# Designing a minibinder for a Bacteriovoracales VCBS repeat-containing protein

Our target was a VCBS repeat-containing protein from Bacteriovoracales.

Target sequence: MLSIKRILAFSALLPLVSVNAQDAWLFKEYYDAKNEKKEVSKDKDHYVKKSALYQIDLNGDFRREYIGTKIVDGIPHLTIYNINREQIFNYKFPISGFDSYIYRIRRRKINNDKMAILFYLYDGKTSYIDKYGSSSLWAMVVENGSLKNLEIKELGKIWTENTDNFGHYKRAHHVNFKDVNSDGQLDLIISSGSVHKYFSHIKGVKWRNL

Starting binder: SDDDVDKMVFRVQGFIVVLIYDPDEDVIQIAIFDESDEDEALSAEDLNGKGDSIDVSNLDEAKAEVKAFLKYVEENQ

In silico complex, binder last:
């Protein structure tokens, strides 16, 4: 029997989908940042790609929208473009530390009608003697496949870090979705050690703490 | 470790499906790559910087995502 570790190849008549060079010209400010070699560290918390352009299906129609991230004057910016490369959302994050950026984007279907897009922001504030950092979680919920009236909400801190004398960082957190109240919708859980914060999405930017 | 179900890679109809378990969030990240991106797919240690990844709860949901994608591709040839 073939090992599951082997790649199972199927013959395909389907067209190949490739990154289009025209997209690079249309998004030139992201293309220069994208040319930097992106390295995935074994320590995933050192993933430091600070400006990027992602092709992500936000509403479940298998056509990829675009999410652009960049730093402007030390402030993280998020821009969303539809499949026609038209800007449909722009957000300037109200954080401005020494070294602040979006370091992770996750998406999750939380019920049949809602796609949650999670943005993980690092805020690298510098004290006079030591560097401190924290992460905050920001959420956008795309409802009923609609890309109209997109909104984003800060849900709160995920973790904080302390720099020791050797520059090591410890980040202890869990962010997951489970249906904790049996309503058929996955609820967000932010855990740090023994502390748990629960959020149930209602509508738009409205979340209820459970 | 490299030997557990942290990452699974499959070829399907000219695409490469990558599954990566994230124990911090207790989810499976899934992404579907064009076969021209094979080196990126095979070398990925996480999908946080990869374009069209989505989180799912289990392998059955991952299979459903692949099936839905392949149906979309077939209908749009």
């Amino acid at each position: 029997m073939l090992s599951i570790k082997r790649i199972l190849a199927f013959s395909a008549l389907l067209p190949l989908v490739s990154v289009n060079a025209q997209d690079a010209w249309l998004f030139k400010e992201y293309y220069d940042a994208k040319n930097e070699k992106k390295e995935v560290s074994k320590d995933k918390d050192h993933y430091v790609k600070k400006s990027a352009l992602y092709q992500i299906d936000l509403n479940g129609d298998f056509r990829r929208e675009y999410i652009g991230t960049k730093i402007v004057d030390g402030i993280p910016h998020l821009t969303i473009y539809n499949i026609n490369r038209e800007q449909i959302f722009n957000y300037k994050f109200p954080i401005s530390g020494f070294d602040s950026y979006i370091y992770r984007i996750r998406r999750r279907k939380i019920n049949n009608d809602k796609m949650a897009i999670l943005f993980y922001l690092y805020d690298g504030k510098t004290s006079y003697i030591d560097k401190y950092g924290s992460s905050s979680l920001w959420a956008m919920v795309v409802e009923n496949g609609s890309l109209k009236n997109l909104e984003i909400k800060e849900l709160g801190k995920i973790w904080t870090e302390n720099t020791d004398n050797f520059g090591h960082y410890k980040r202890a957190h869990h962010v997951n979705f489970k249906d904790v109240n049996s309503d058929g919708q996955l609820d967000l859980i932010i855990s740090s050690g023994s502390v748990h914060k629960y959020f149930s999405h209602i509508k738009g930017v409205k979340w209820r703490n459970l | 470790s490299d030997d557990d179900v942290d990452k699974m890679v499959f070829r399907v109809q000219g695409f490469i499906v990558v599954l990566i378990y994230d124990p911090d969030e207790d989810v499976i990240q899934i992404a579907i790559f064009d076969e021209s991106d094979e080196d990126e797919a095979l070398s990925a240690e996480d999908l946080n910087g990869k374009g069209d990844s989505i989180d799912v709860s289990n392998l059955d949901e991952a299979k459903a995502e692949v099936k839905a994608f392949l149906k979309y591709v077939e209908e749009n040839q």

Every structure and binding outcome here came from computation rather than experiment.

## Variant 1

For binding to the target, mutating the binder's Gln13 to Asn, Gln29 to Leu and Lys50 to Ser was predicted to be neutral. Loop positions 13 and 50 had no lasting contact before or after. On strand 3, leucine rested against target Arg106 as glutamine had, suggesting that this contact needed no amide. The starting design remained our best so far, the incumbent.

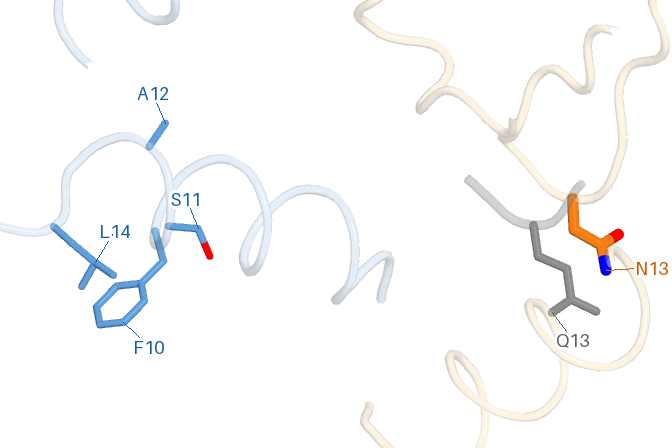
Gln13 to Asn, with the old side chain gray, the new one orange, and target Phe10, Ser11, Ala12 and Leu14 blue. Only one of the repeated predictions is pictured each time, with dashes for its possible hydrogen bonds; the text follows the consensus of the predictions, so the two can differ.

## Variant 2

Introducing Asp24 to Phe and Glu25 to Tyr gave us a steep decline in predicted binding. In this binder loop, Asp24 had made a backbone hydrogen bond to target His174, while Glu25 had formed a salt bridge with target Arg104 and a hydrogen bond to target Tyr120. Losing the acids may have hurt here, but the variant could not be placed reliably, so the rings' contacts were unknown.

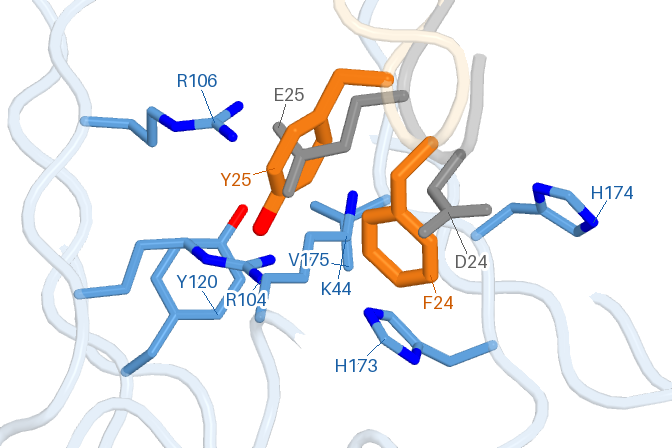
Asp24 to Phe and Glu25 to Tyr, overlaid on the earlier pose with target Arg104, Tyr120 and His174.

## Variant 3

Next came Glu45 to Lys and Lys50 to Pro. The predicted outcome was a gain of affinity. Neither loop position had held a steady contact, but Pro50 now lay against target Tyr54 and shared a main-chain hydrogen bond with target Gln55. Proline restricts the backbone, so it may have steadied the loop, although the pose also shifted and Lys45 could have contributed indirectly. Both mutations entered the incumbent.

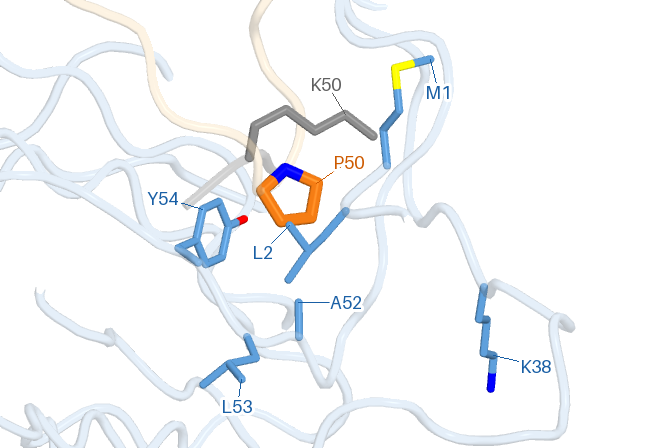
Lys50 to Pro, with target Ala52, Leu53 and Tyr54.

## Variant 4

Had Asp46 to Gln and Tyr72 to His been made at the bench, binding would probably have been badly compromised. The binder's loop residue Asp46 had hydrogen-bonded to target His46, and Tyr72, on helix 2, had leaned on target Phe62. No trustworthy pose emerged. The smaller, more polar histidine may have covered that phenylalanine poorly, but either mutation could have been responsible.

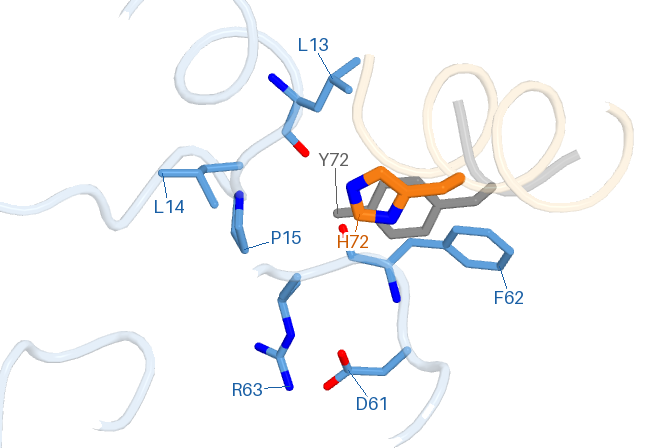
Tyr72 to His, overlaid on the earlier pose with target Asp61, Phe62 and Arg63.

## Variant 5

Asp55 to Glu with Ala68 to Asp probably left the binder holding the target about as tightly. In a different pose, Glu55 on strand 4 kept the salt bridge to target Arg106 but lost the main-chain pairing with target Arg107. On helix 2, Asp68 touched target Phe62 as alanine had. The retained contacts may have been enough, and the incumbent stayed.

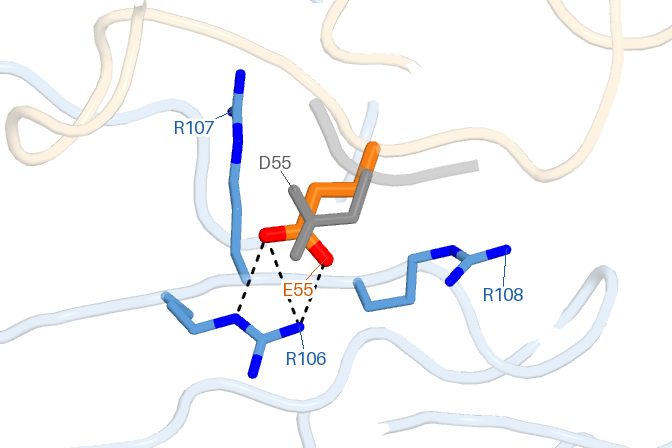
Asp55 to Glu, with target Arg106, Arg107 and Arg108.

## Variant 6

For predicted binding, Pro50 to Lys with Ser53 to Thr was detrimental. Threonine preserved the loop's backbone hydrogen bond to target Arg107, whereas restoring lysine gave up the contacts with target Tyr54 and Gln55. That pointed to the missing proline, though the shifted pose also broke salt bridges to target Lys44 and Arg107.

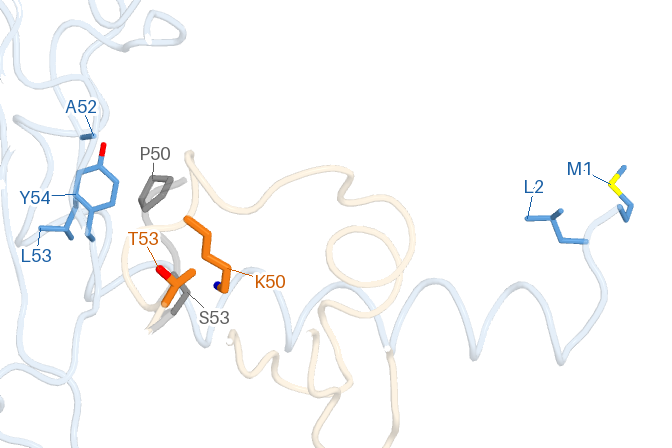
Pro50 to Lys and Ser53 to Thr, with target Ala52, Leu53 and Tyr54.

## Variant 7

Bringing in Glu25 to Lys, Gln29 to His and Glu40 to Asp produced a large drop in modelled binding, with no dependable pose. Glu25 had paired with target Arg104 and Arg106, so a positive lysine there plausibly met repulsion. However, Gln29 had also touched target Arg106, and we could not separate the effects. Glu40, on helix 1, had made no stable contact.

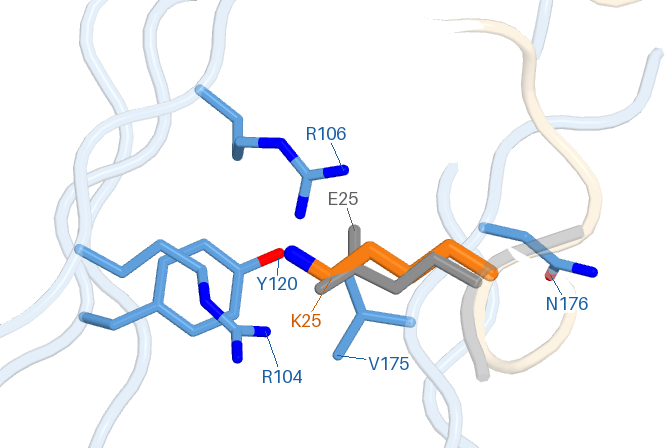
Glu25 to Lys, overlaid on the earlier pose with target Arg104, Arg106 and Tyr120.

## Variant 8

For Glu40 to Asp with Pro50 to Arg, the prediction was a large loss of affinity. The binder's placement became uncertain. With position 40 making no steady contact in the incumbent, the likelier cause was exchanging the compact proline against target Tyr54 for a long, flexible, charged side chain.

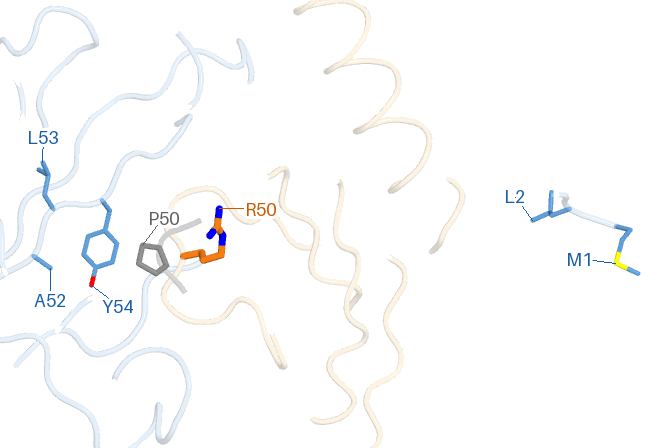
Pro50 to Arg, with target Ala52, Leu53 and Tyr54.

## Variant 9

If Asp24 to Phe, Glu25 to Tyr and Asp34 to Ser were made together, binding would probably be improved. Phe24 kept the backbone hydrogen bond to target His174. Tyr25 gave up salt bridges to lie against target Arg104 and Tyr120, both good partners for an aromatic ring. As the pose shifted, binder Pro50 lost its bond to target Gln55 but reached target Ile105.

You saw the same aromatic pair fare badly in variant 2. This time it came with Lys45, Pro50 and Ser34, the last on strand 3 and without steady target contact. Context evidently mattered, though we could not say which part. All three mutations joined the incumbent.

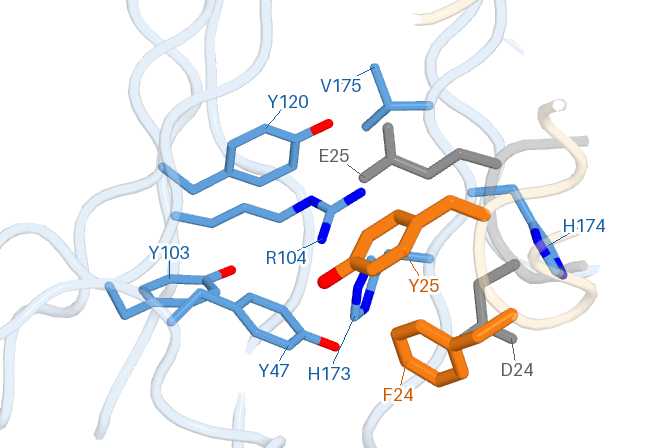
Asp24 to Phe and Glu25 to Tyr, with target Arg104, Tyr120 and His174.

## Variant 10

Ile54 to Val with Tyr72 to Phe probably left the binder gripping far less tightly. Ile54, on strand 4, had nestled against target Arg107, Lys109 and Met115, and Tyr72 against target Phe62. Only a methylene and a hydroxyl were removed, yet no convincing pose remained. Perhaps the fit needed isoleucine's full bulk, tyrosine's polar tip, or both.

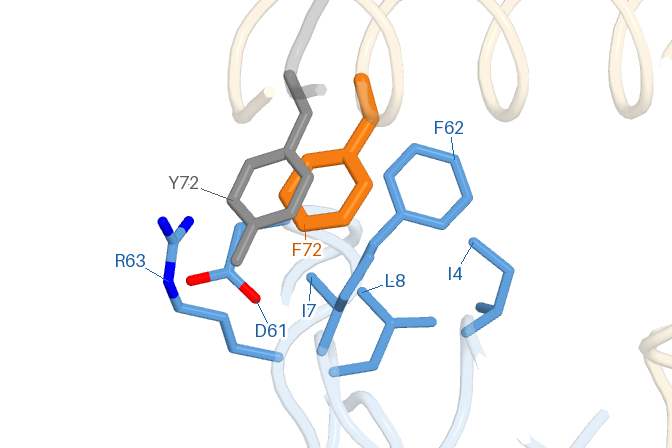
Tyr72 to Phe, with target Asp61, Phe62 and Arg63.

## Variant 11

For computed binding, combining Pro23 to Val, Ser36 to Tyr and Glu61 to Lys was highly detrimental. Glu61, on helix 2, had formed a salt bridge with target Arg108, making charge reversal a natural suspect. In the binder's loops, Pro23 had only grazed target His174 and Ser36 had lacked a regular partner. Without a reliable pose, the cause stayed open.

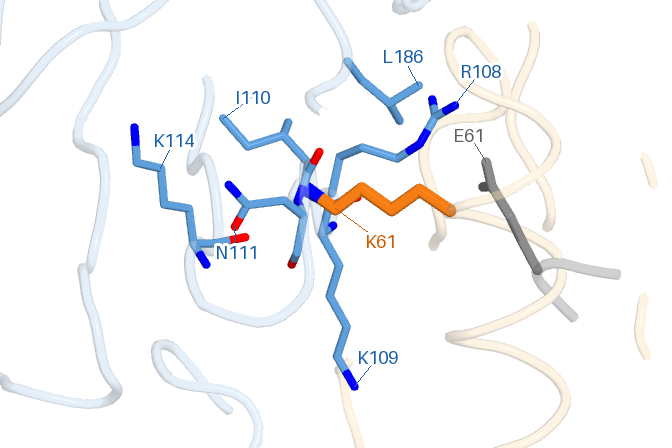
Glu61 to Lys, overlaid on the earlier pose with target Arg108, Lys109 and Leu186.

## Variant 12

With Asp22 to Gly and Phe24 to Gln, what we got was a sharp fall in expected binding. The binder sat differently, position 22 lost its faint touch on target Arg104, and Gln24 merely brushed target His173 and His174 without the backbone hydrogen bond. Glycine may have loosened strand 2 and the loop beyond it.

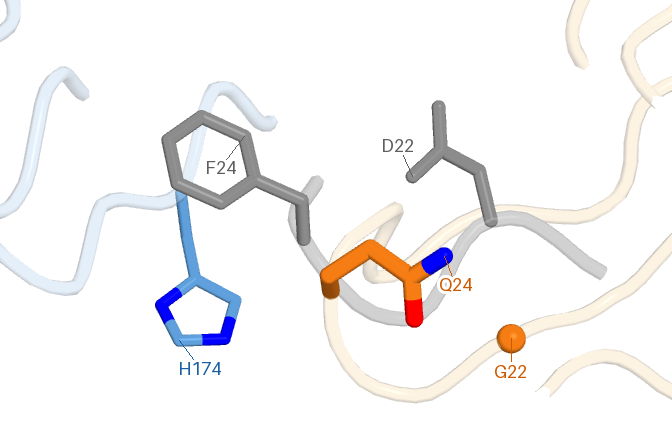
Asp22 to Gly and Phe24 to Gln, with target His174 and the old binder overlaid on the new pose.

## Variant 13

Then came Pro23 to Arg and Tyr72 to Lys. The predicted outcome was a heavy loss of affinity, and the complex could not be modelled with confidence. Lysine removed the ring that had met target Phe62, and both mutations added positive charge to a binder facing an arginine-rich site. Either effect might have mattered.

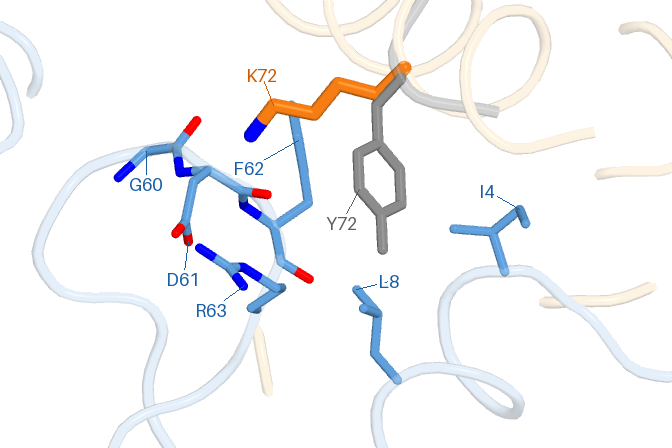
Tyr72 to Lys, overlaid on the earlier pose with target Asp61, Phe62 and Arg63.

## Variant 14

Were Val5 to Ile and Ile30 to Leu made, binding would likely be improved. Neither position 5, in a loop, nor position 30, on strand 3, steadily touched the target before or after. The pose shifted, but the contacts did not explain the gain. Both mutations were carried into the incumbent.

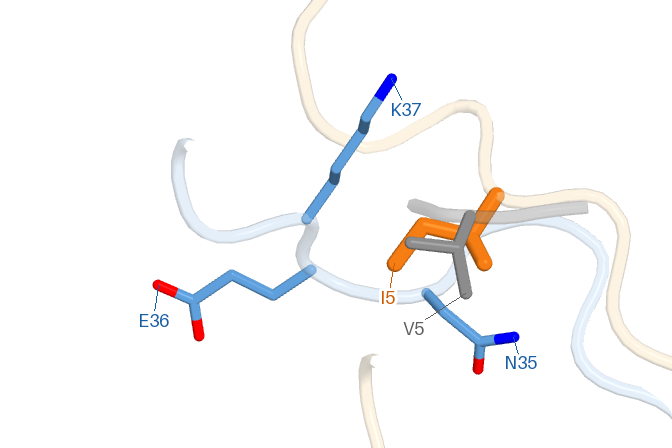
Val5 to Ile, with target Asn35, Glu36 and Lys37 and the old binder overlaid on the new pose.

## Variant 15

Lys45 to Asp with Asp55 to Glu probably left the binder much more weakly bound. Position 45 still had no lasting contact. In a changed pose, Glu55 formed salt bridges with target Arg106 and Arg108 but lost the main-chain pairing with target Arg107. Variant 5 had tolerated that loss, so Asp45 or the altered background may have made the difference.

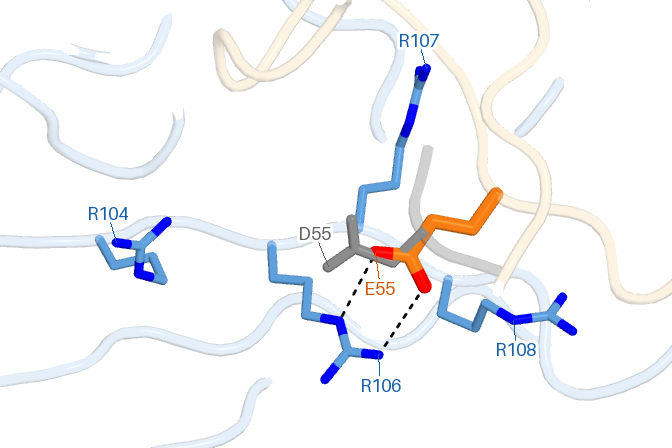
Asp55 to Glu, with target Arg104, Arg106, Arg107 and Arg108.

## Variant 16

For predicted binding, Pro50 to Trp with Val66 to Met was strongly detrimental. Proline had fitted against target Val48, Tyr54 and Ile105, whereas tryptophan found no stable partner. Nearby, binder Leu47 and Asn48 let go of target Arg106 and Tyr47, suggesting a disturbed loop. Position 66, on helix 2, had no steady contact either way, though an indirect effect remained possible.

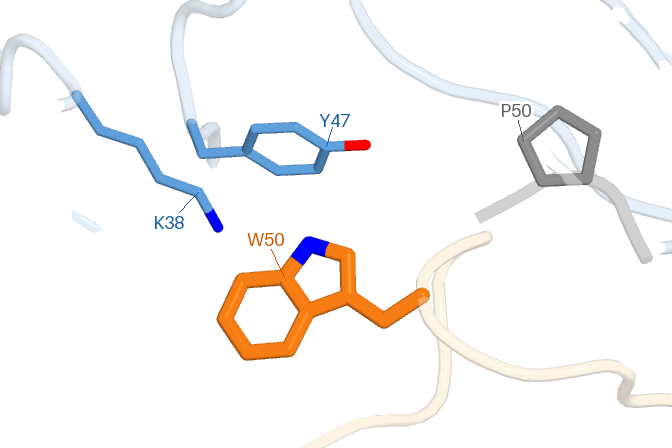
Pro50 to Trp, with target Lys38 and Tyr47 and the old binder overlaid on the new pose.

## What the target wanted

Variant 14 was the best design, predicted to bind far better than the start. It carried Ile5, Phe24, Tyr25, Leu30, Ser34, Lys45 and Pro50.

Final binder: SDDDIDKMVFRVQGFIVVLIYDPFYDVIQLAIFSESDEDEALSAKDLNGPGDSIDVSNLDEAKAEVKAFLKYVEENQ

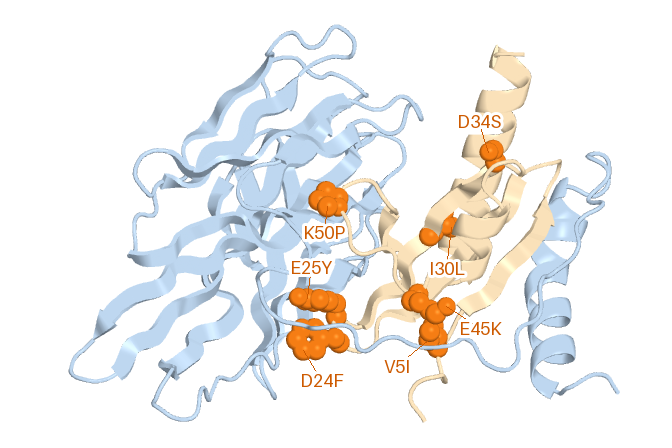
The whole final complex, with the target pale blue, the binder pale orange and side chains that differ from the start as orange spheres.

So what did the predictions favor? At the center was a binder strand running along the target's basic stretch from Arg106 to Lys109, with hydrophobic Ile54 for packing and acidic Asp55 for a salt bridge and main-chain pairing. The binder's small, polar Ser53 and Ser57 added hydrogen bonds, and its Glu61 and Glu65 paired with target Arg108 and Lys109.

Around that center, they favored packing: binder Ala68, Phe69 and Tyr72 around target Phe62, and compact Pro50 against target Val48, Tyr54 and Ile105. Target Arg104 accepted an acid at binder position 25 or, in a suitable background, tyrosine.

They disfavored variants that put lysine at binder positions 25 or 61, replaced Pro50 or Tyr72, or shortened Ile54. Each of those mutations came with others, so these were inferred cautions rather than isolated effects.